The binder covers a surface of β-strands and adjoining loops on a multiubiquitin domain-containing protein from Propionibacteriales, where exposed hydrophobic side chains lie among charged ones. It is a 92-residue minibinder that meets this surface mainly through helices 3 and 5.

Target sequence: MITATTETQKGPKHEVNLDGDVQPWPNPTITVPEIRGLAGWGEDQPVVMVDLKTNDERDLREDEVIDLKPGRGFSKKVKFKRGAK

Starting binder: QLELYKEIVDREKASKLSPKQKYKIIVKLMEKINEADEEEDEEEAKEYYELAKKFFERIKGSVKNWKNPFLKLKFERNLKELEDFDFDEYFQ

Computed backbone of the complex, before any changes:
């Protein structure tokens, strides 16, 4: 293989944290379907973004494009309802 | 399926599971509670709930040694979710 770029761009490596597993990601952003695909989750699985710097969690909308930053990670949403729903 | 999770929780294998494996089992057990509840199968929901509580009790001592801050945070959040859910009152 020829890595023909004499300008191997030294850009920031991006990372995605899926359920605590950090892996490389080529883009500075990621979408909800991409998160599900990487994690092997179902197509309808709600996804939560966790920010380890603030301990905040936020439900992601289906059409969001998320900036990958250190301390951000993603998990399934698991929340109980009292049988009403 | 419930019997499979009983084996995982009841065996010394629980103590040998990785933090990620423990986390995934917790999430799965909590999902099973929801699935049973949505199907209005109160007995099955209670069985998975009791199993989840037992598993949490068996592994919680190891969580302080986990090196992955994401998993520690999610463990604490899932435990609080489980504790805040009053299954006994709901199914009285």
């Amino acid at each position: 293989m020829i890595t023909a770029t004499t300008e191997t761009q030294k850009g920031p490596k991006h990372e995605v944290n899926l359920d605590g597993d950090v892996q490389p990601w080529p883009n500075p952003t990621i979408t909800v379907p991409e998160i599900r695909g990487l994690a092997g989750w179902g197509e309808d699985q709600p996804v939560v973004m966790v920010d380890l710097k603030t301990n905040d969690e936020r439900d992601l909308r289906e059409d969001e494009v998320i900036d990958l930053k250190p301390g951000r990670g993603f998990s399934k949403k698991v929340k109980f309802k009292r049988g009403a729903k | 399926q419930l019997e499979l999770y009983k084996e995982i929780v009841d065996r010394e294998k629980a103590s040998k599971l990785s933090p990620k494996q423990k986390y995934k089992i917790i999430v799965k057990l909590m999902e099973k509670i929801n699935e049973a509840d949505e199907e209005e199968d109160e007995e099955e929901a209670k069985e998975y709930y009791e199993l989840a509580k037992k598993f949490f009790e068996r592994i919680k001592g190891s969580v302080k040694n986990w090196k992955n801050p994401f998993l520690k945070l999610k463990f604490e959040r899932n435990l609080k979710e489980l504790e805040d859910f009053d299954f006994d009152e709901y199914f009285q």

All structures, and the direction of every change in binding, are computed predictions that no measurement has confirmed.

## Variant 1: L82T

L82T, in helix 5, gives a predicted gain over the starting design. Leucine rests against the target's Phe80, whereas the smaller, more polar threonine only grazes it, and binder Arg77 loses its salt bridge to target Glu57. These losses do not explain the improvement. The variant becomes the current lead.

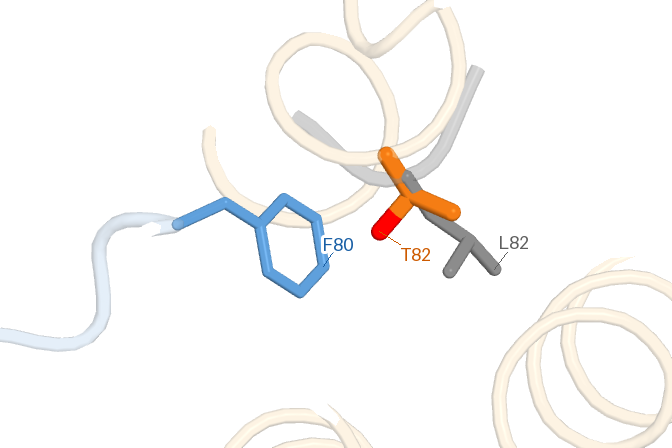
L82T beside target Phe80, with the old side chain gray, the new one orange and the target blue. Each close-up shows one of several predicted models, with close polar atoms joined by dashes; the text goes by what most predictions agree on, which may be fewer bonds.

## Variant 2: E38D

With E38D in helix 3, the modelled interaction is essentially unchanged. The shorter aspartate gives up packing against target Lys81 but keeps the salt bridge, suggesting that the packing adds little. The current lead stays.

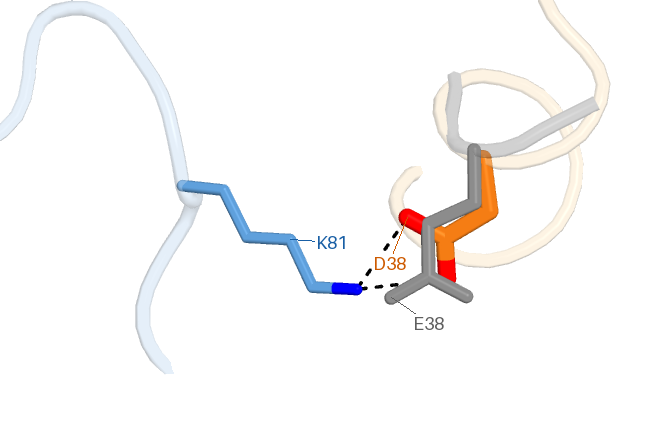
E38D beside target Lys81.

## Variant 3: Y49F

The predicted effect of Y49F, in helix 4, is neutral. Tyrosine has no consistent target contact, and phenylalanine, lacking the hydroxyl, only brushes target Phe80. Binder Glu81 loses a salt bridge to target Lys79 at no evident cost. The edit is not kept.

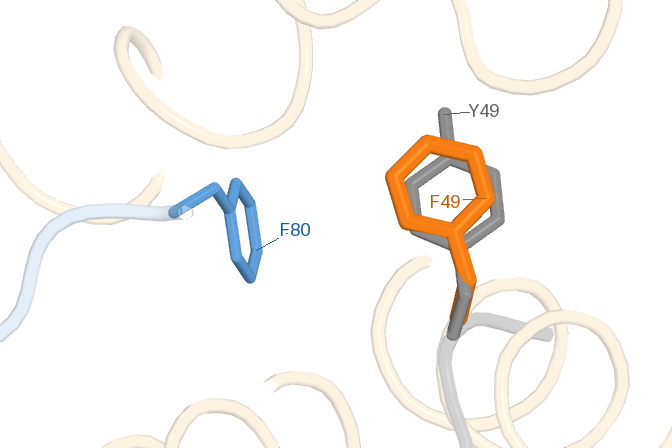
Y49F with target Phe80.

## Variant 4: Y23K

Y23K, in helix 3, brings a large predicted loss. Tyrosine lies against target Asp19 and hydrogen-bonds to it. Lysine still packs there and forms a salt bridge, while binder Arg77 regains its bridge to target Glu57. An exposed ion pair apparently cannot replace the rigid ring and its hydroxyl, and Tyr23 stays.

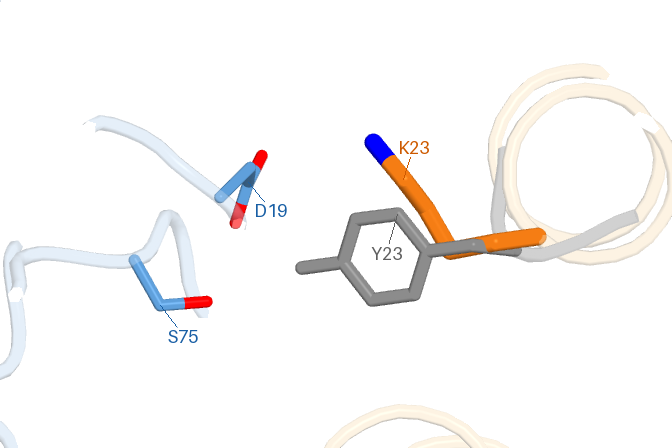
Y23K with target Asp19 and Ser75.

## Variant 5: L71R

L71R, in helix 5, makes the modelled interaction much weaker. Leucine only skims target Asp19, yet with arginine the binder cannot be placed reliably. So light a contact does not explain this, though a long, charged side chain may disturb the neighboring packing. The edit is dropped.

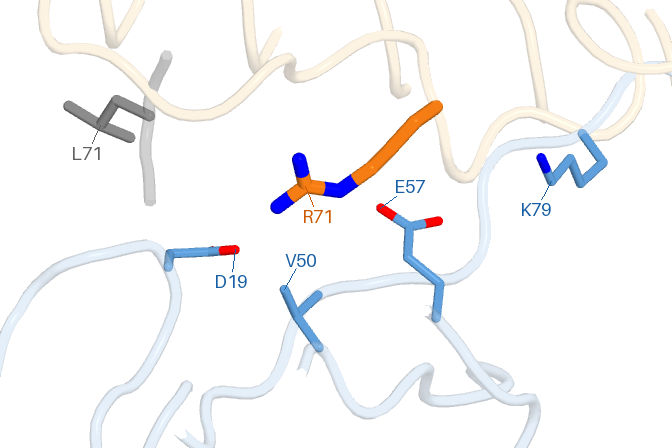
L71R laid onto the earlier pose, with target Asp19, Val50, Glu57 and Lys79.

## Variant 6: F70E

For F70E, also in helix 5, the predicted effect is strongly negative. The phenylalanine ring nestles among the target's Asp19, Gly20, Val50, Gly73, Phe74 and Ser75, and with glutamate no convincing complex emerges. Removing that broad packing and putting a negative charge near Asp19 probably both hurt. The current lead keeps Phe70.

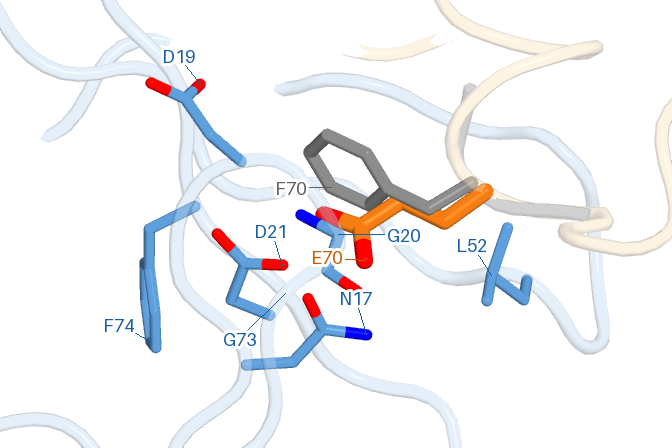
F70E laid onto the earlier pose, with target residues including Asp19, Gly20, Gly73 and Phe74.

## Variant 7: K74R, R77H and T82V

Together, the helix 5 edits K74R, R77H and T82V produce a predicted loss. Arg74 keeps lysine's links to target Glu57 and Ser75 and also reaches Val50 and the Lys76 backbone. His77 trades arginine's hydrogen bond to the target's Asn55 backbone for one to Glu57, and Val82 sits more snugly against target Phe80. The added contacts neither explain the loss nor single out an edit, and the set is discarded.

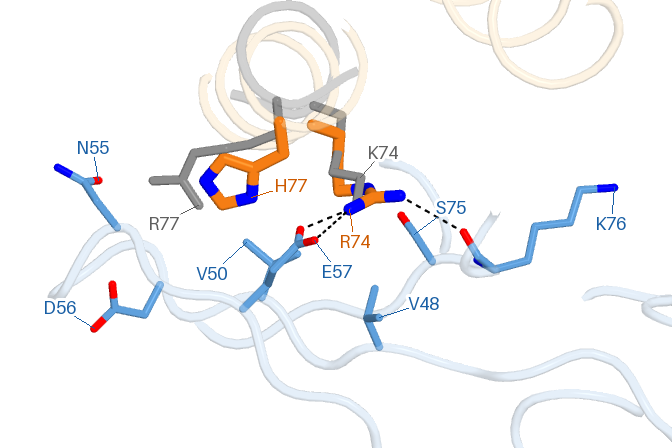
K74R and R77H with target residues including Val50, Asn55, Glu57, Ser75 and Lys76.

## Variant 8: K74M

The modelled interaction gets much weaker with K74M. Methionine lies against target Val50 and Ser75 but lacks lysine's salt bridge to Glu57 and hydrogen bond to Ser75. Binder Arg77 picks up a bridge to Glu57 without rescuing the design, which suggests that the polar contacts are needed from position 74 itself. Lysine stays.

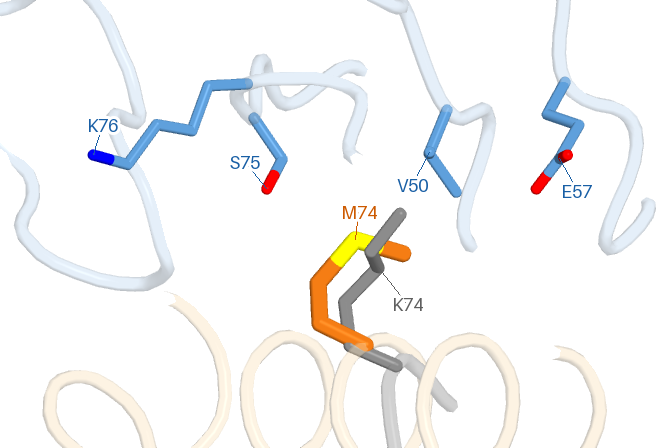
K74M with target Val50, Glu57, Ser75 and Lys76.

## Variant 9: K24L, E38D and R77M

Combining K24L and E38D in helix 3 with R77M in helix 5 has a positive predicted effect. Leu24 grazes target Asp19, where lysine had no lasting contact, and Asp38 keeps the salt bridge to target Lys81. Met77 exchanges the hydrogen bond to the target's Asn55 backbone for packing along Asp56 and Glu57, while binder Lys74 settles against target Val50.

Since E38D alone is neutral, the other edits are likelier contributors, but neither is isolated. All three pass into the current lead.

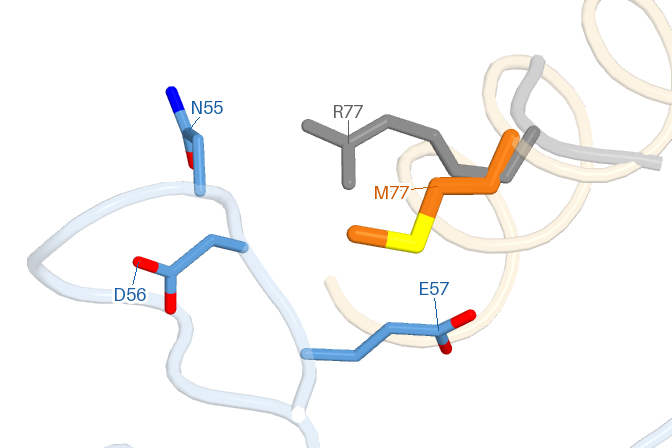
R77M with target Asn55, Asp56 and Glu57.

## Variant 10: T82V

On its own, T82V leaves predicted binding about the same. Replacing threonine's hydroxyl with a methyl restores packing against target Phe80, and binder Tyr90 gains a hydrogen bond to the target's Lys81 backbone. Closer contact from position 82 seems to offer little, and threonine remains.

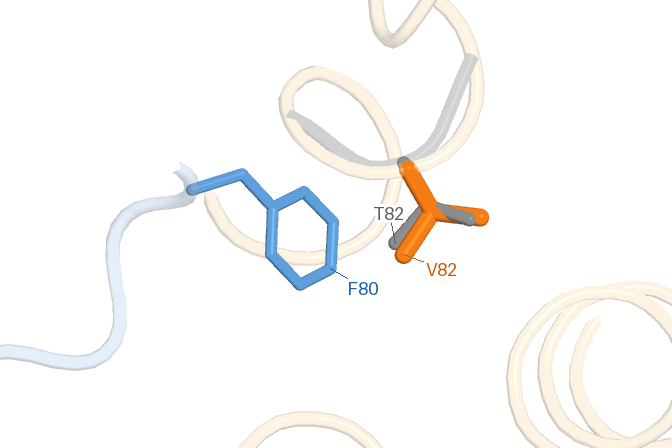
T82V beside target Phe80.

## Variant 11: N34D, N68Q and E81M

N34D in helix 3, N68Q in a loop and E81M in helix 5 give a large predicted loss. The original side chains hydrogen-bond to the target backbone at Lys79, Gly20 and Phe80, respectively, and the variant has no dependable binding pose. Such bonds demand the right length and chemistry, so disrupting them is a plausible cause, though no single edit can be blamed. None is kept.

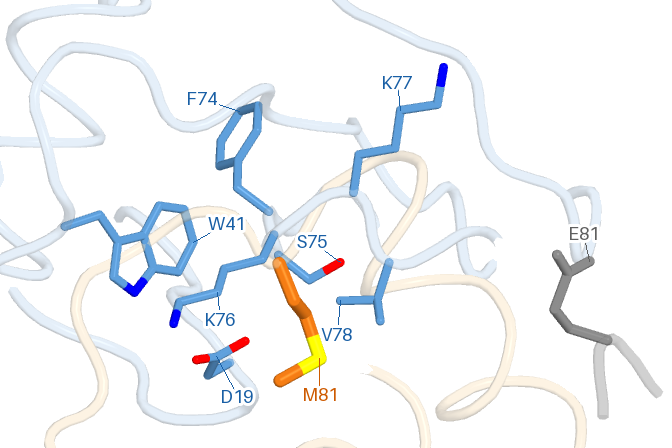
E81M laid onto the earlier pose, with target residues including Ser75, Lys76, Lys77 and Val78.

## Variant 12: A45M

With A45M in helix 4, the modelled interaction gets stronger. Neither alanine nor methionine makes sustained contact with the target. Elsewhere, binder Asp37 gains a salt bridge to target Lys85, and binder Tyr90 and Phe91 pack against target Gly83 and Lys85, respectively. The larger side chain may adjust the binder's own packing so that it better meets the target's C-terminal tail. Met45 joins the current lead.

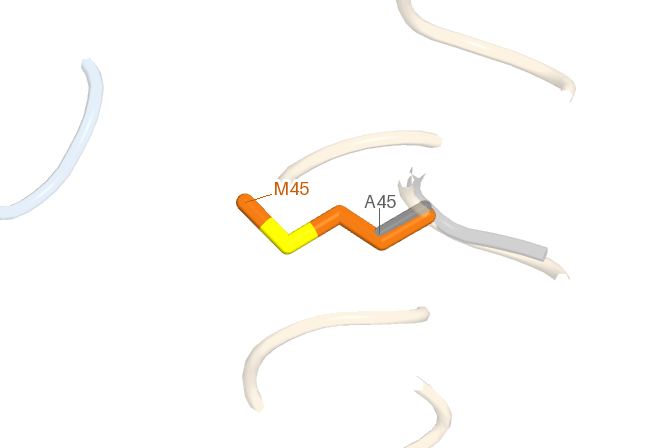
A45M, with no target residue close enough to draw.

## Variant 13: L24F, L73I and D84Y

The predicted effect of L24F in helix 3, with L73I and D84Y in helix 5, is strongly negative. Phe24 loses leucine's light touch on target Asp19, and position 84 shifts its glancing contact from target Arg82 to Ala84. Ile73 still meets target Leu52 and Asn55 but no longer Val50.

Binder Pro69 and Lys74 also lose their packing against Leu52 and Val50, respectively. A looser fit on this hydrophobic patch may be responsible, but the edits cannot be separated. All are dropped.

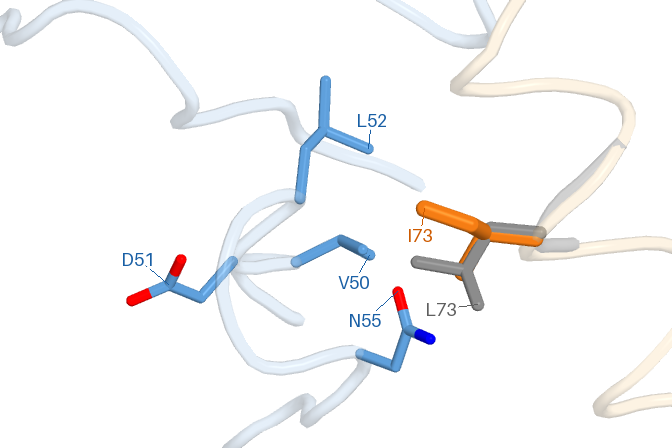
L73I with target Val50, Asp51, Leu52 and Asn55.

## Variant 14: P69E

P69E, at the start of helix 5, leads to a large predicted loss. Proline sits against target Leu52, and the glutamate variant cannot be positioned with confidence. A carboxylate probably suits this nonpolar spot poorly, and proline's rigidity may also help set the helix. Pro69 is retained.

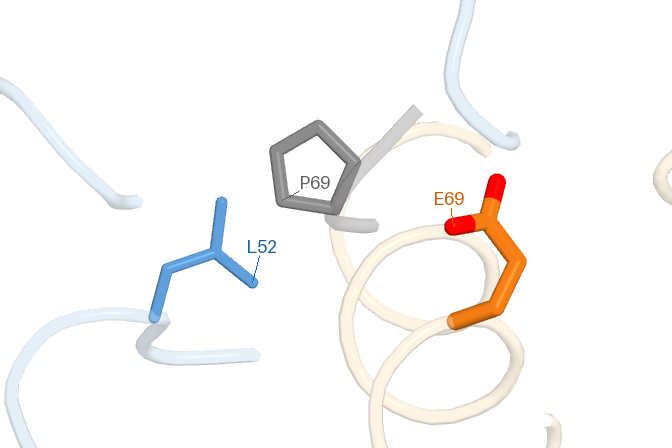
P69E laid onto the earlier pose, beside target Leu52.

## Variant 15: M30Q, F70Y and L71I

M30Q in helix 3, with F70Y and L71I in helix 5, makes the modelled interaction far weaker. Methionine packs against target Val78 and Phe80, which the polar glutamine hardly reaches. Tyr70 keeps much of the ring's packing and hydrogen-bonds to target Ser75 and the Phe74 backbone, while binder Lys74 loses its own bond to Ser75. Ile71 leans more closely on target Gly20.

Lost hydrophobic contact or competition for Ser75 could each contribute. The current lead is unchanged.

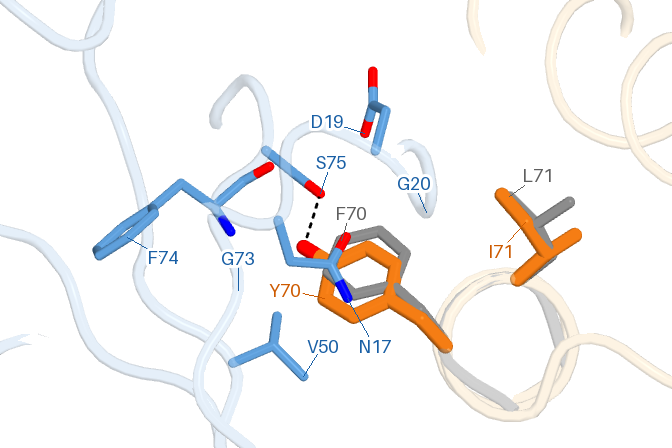
F70Y and L71I with target residues including Gly20, Val50, Phe74 and Ser75.

## Variant 16: E31Q

E31Q, in helix 3, yields no appreciable predicted change. The salt bridge to target Lys76 gives way to a hydrogen bond to target Gln45, and binder Asn34 gains one to the target's Val78 backbone. The charge appears replaceable, but the edit is not carried forward.

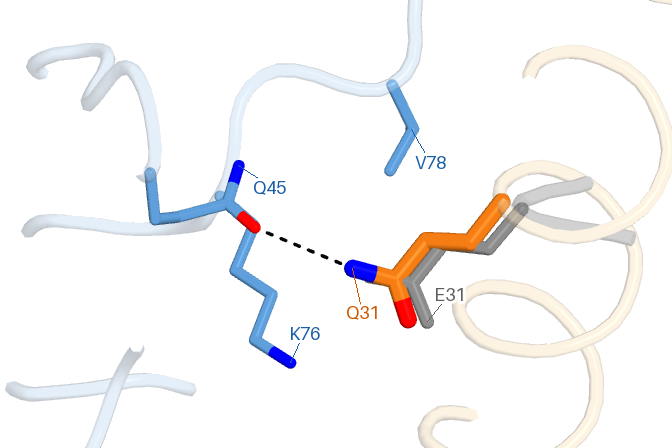
E31Q with target Gln45, Lys76 and Val78.

## The final design

The best design is variant 12, carrying K24L, E38D, A45M, R77M and L82T, with a large predicted gain over the start and a confidently modelled interface.

Final binder: QLELYKEIVDREKASKLSPKQKYLIIVKLMEKINEADDEEDEEEMKEYYELAKKFFERIKGSVKNWKNPFLKLKFEMNLKETEDFDFDEYFQ

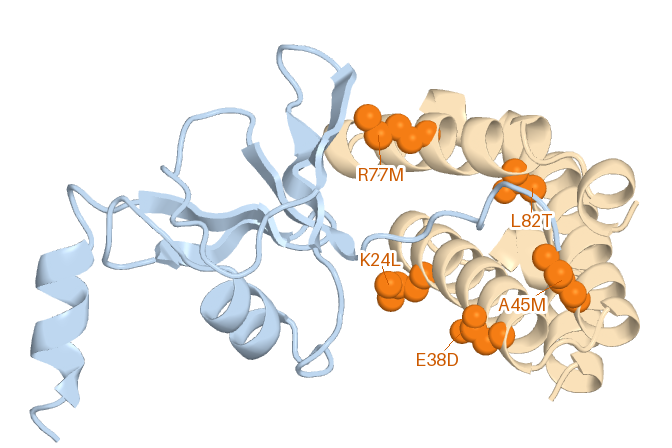
The final complex, with the target pale blue, the binder pale orange and side chains that differ from the start as orange spheres.

## What this target wants

Around the target's Asp19, Gly20, Val50 and Leu52, the predictions favor close packing from the binder: Phe70 at the center, Pro69 beside it, and Tyr23 offering both a ring and a hydrogen bond. They also favor lysine at binder position 74, linking target Glu57 and Ser75.

Evidence from combined edits is less direct. It supports nonpolar binder side chains at Leu73, Met77 and Met30, the last covering target Val78 and Phe80, and polar ones at Asn34, Asn68 and Glu81 to engage the target backbone. Single edits favor methionine over alanine at binder position 45 and a residue smaller than leucine at 82, while positions 31, 38 and 49 tolerate conservative changes.

The predictions argue against introducing charge at binder positions 23, 69, 70 or 71, or removing it at 74. They also caution against choosing an edit just because it adds contacts, since several variants do so with no predicted gain.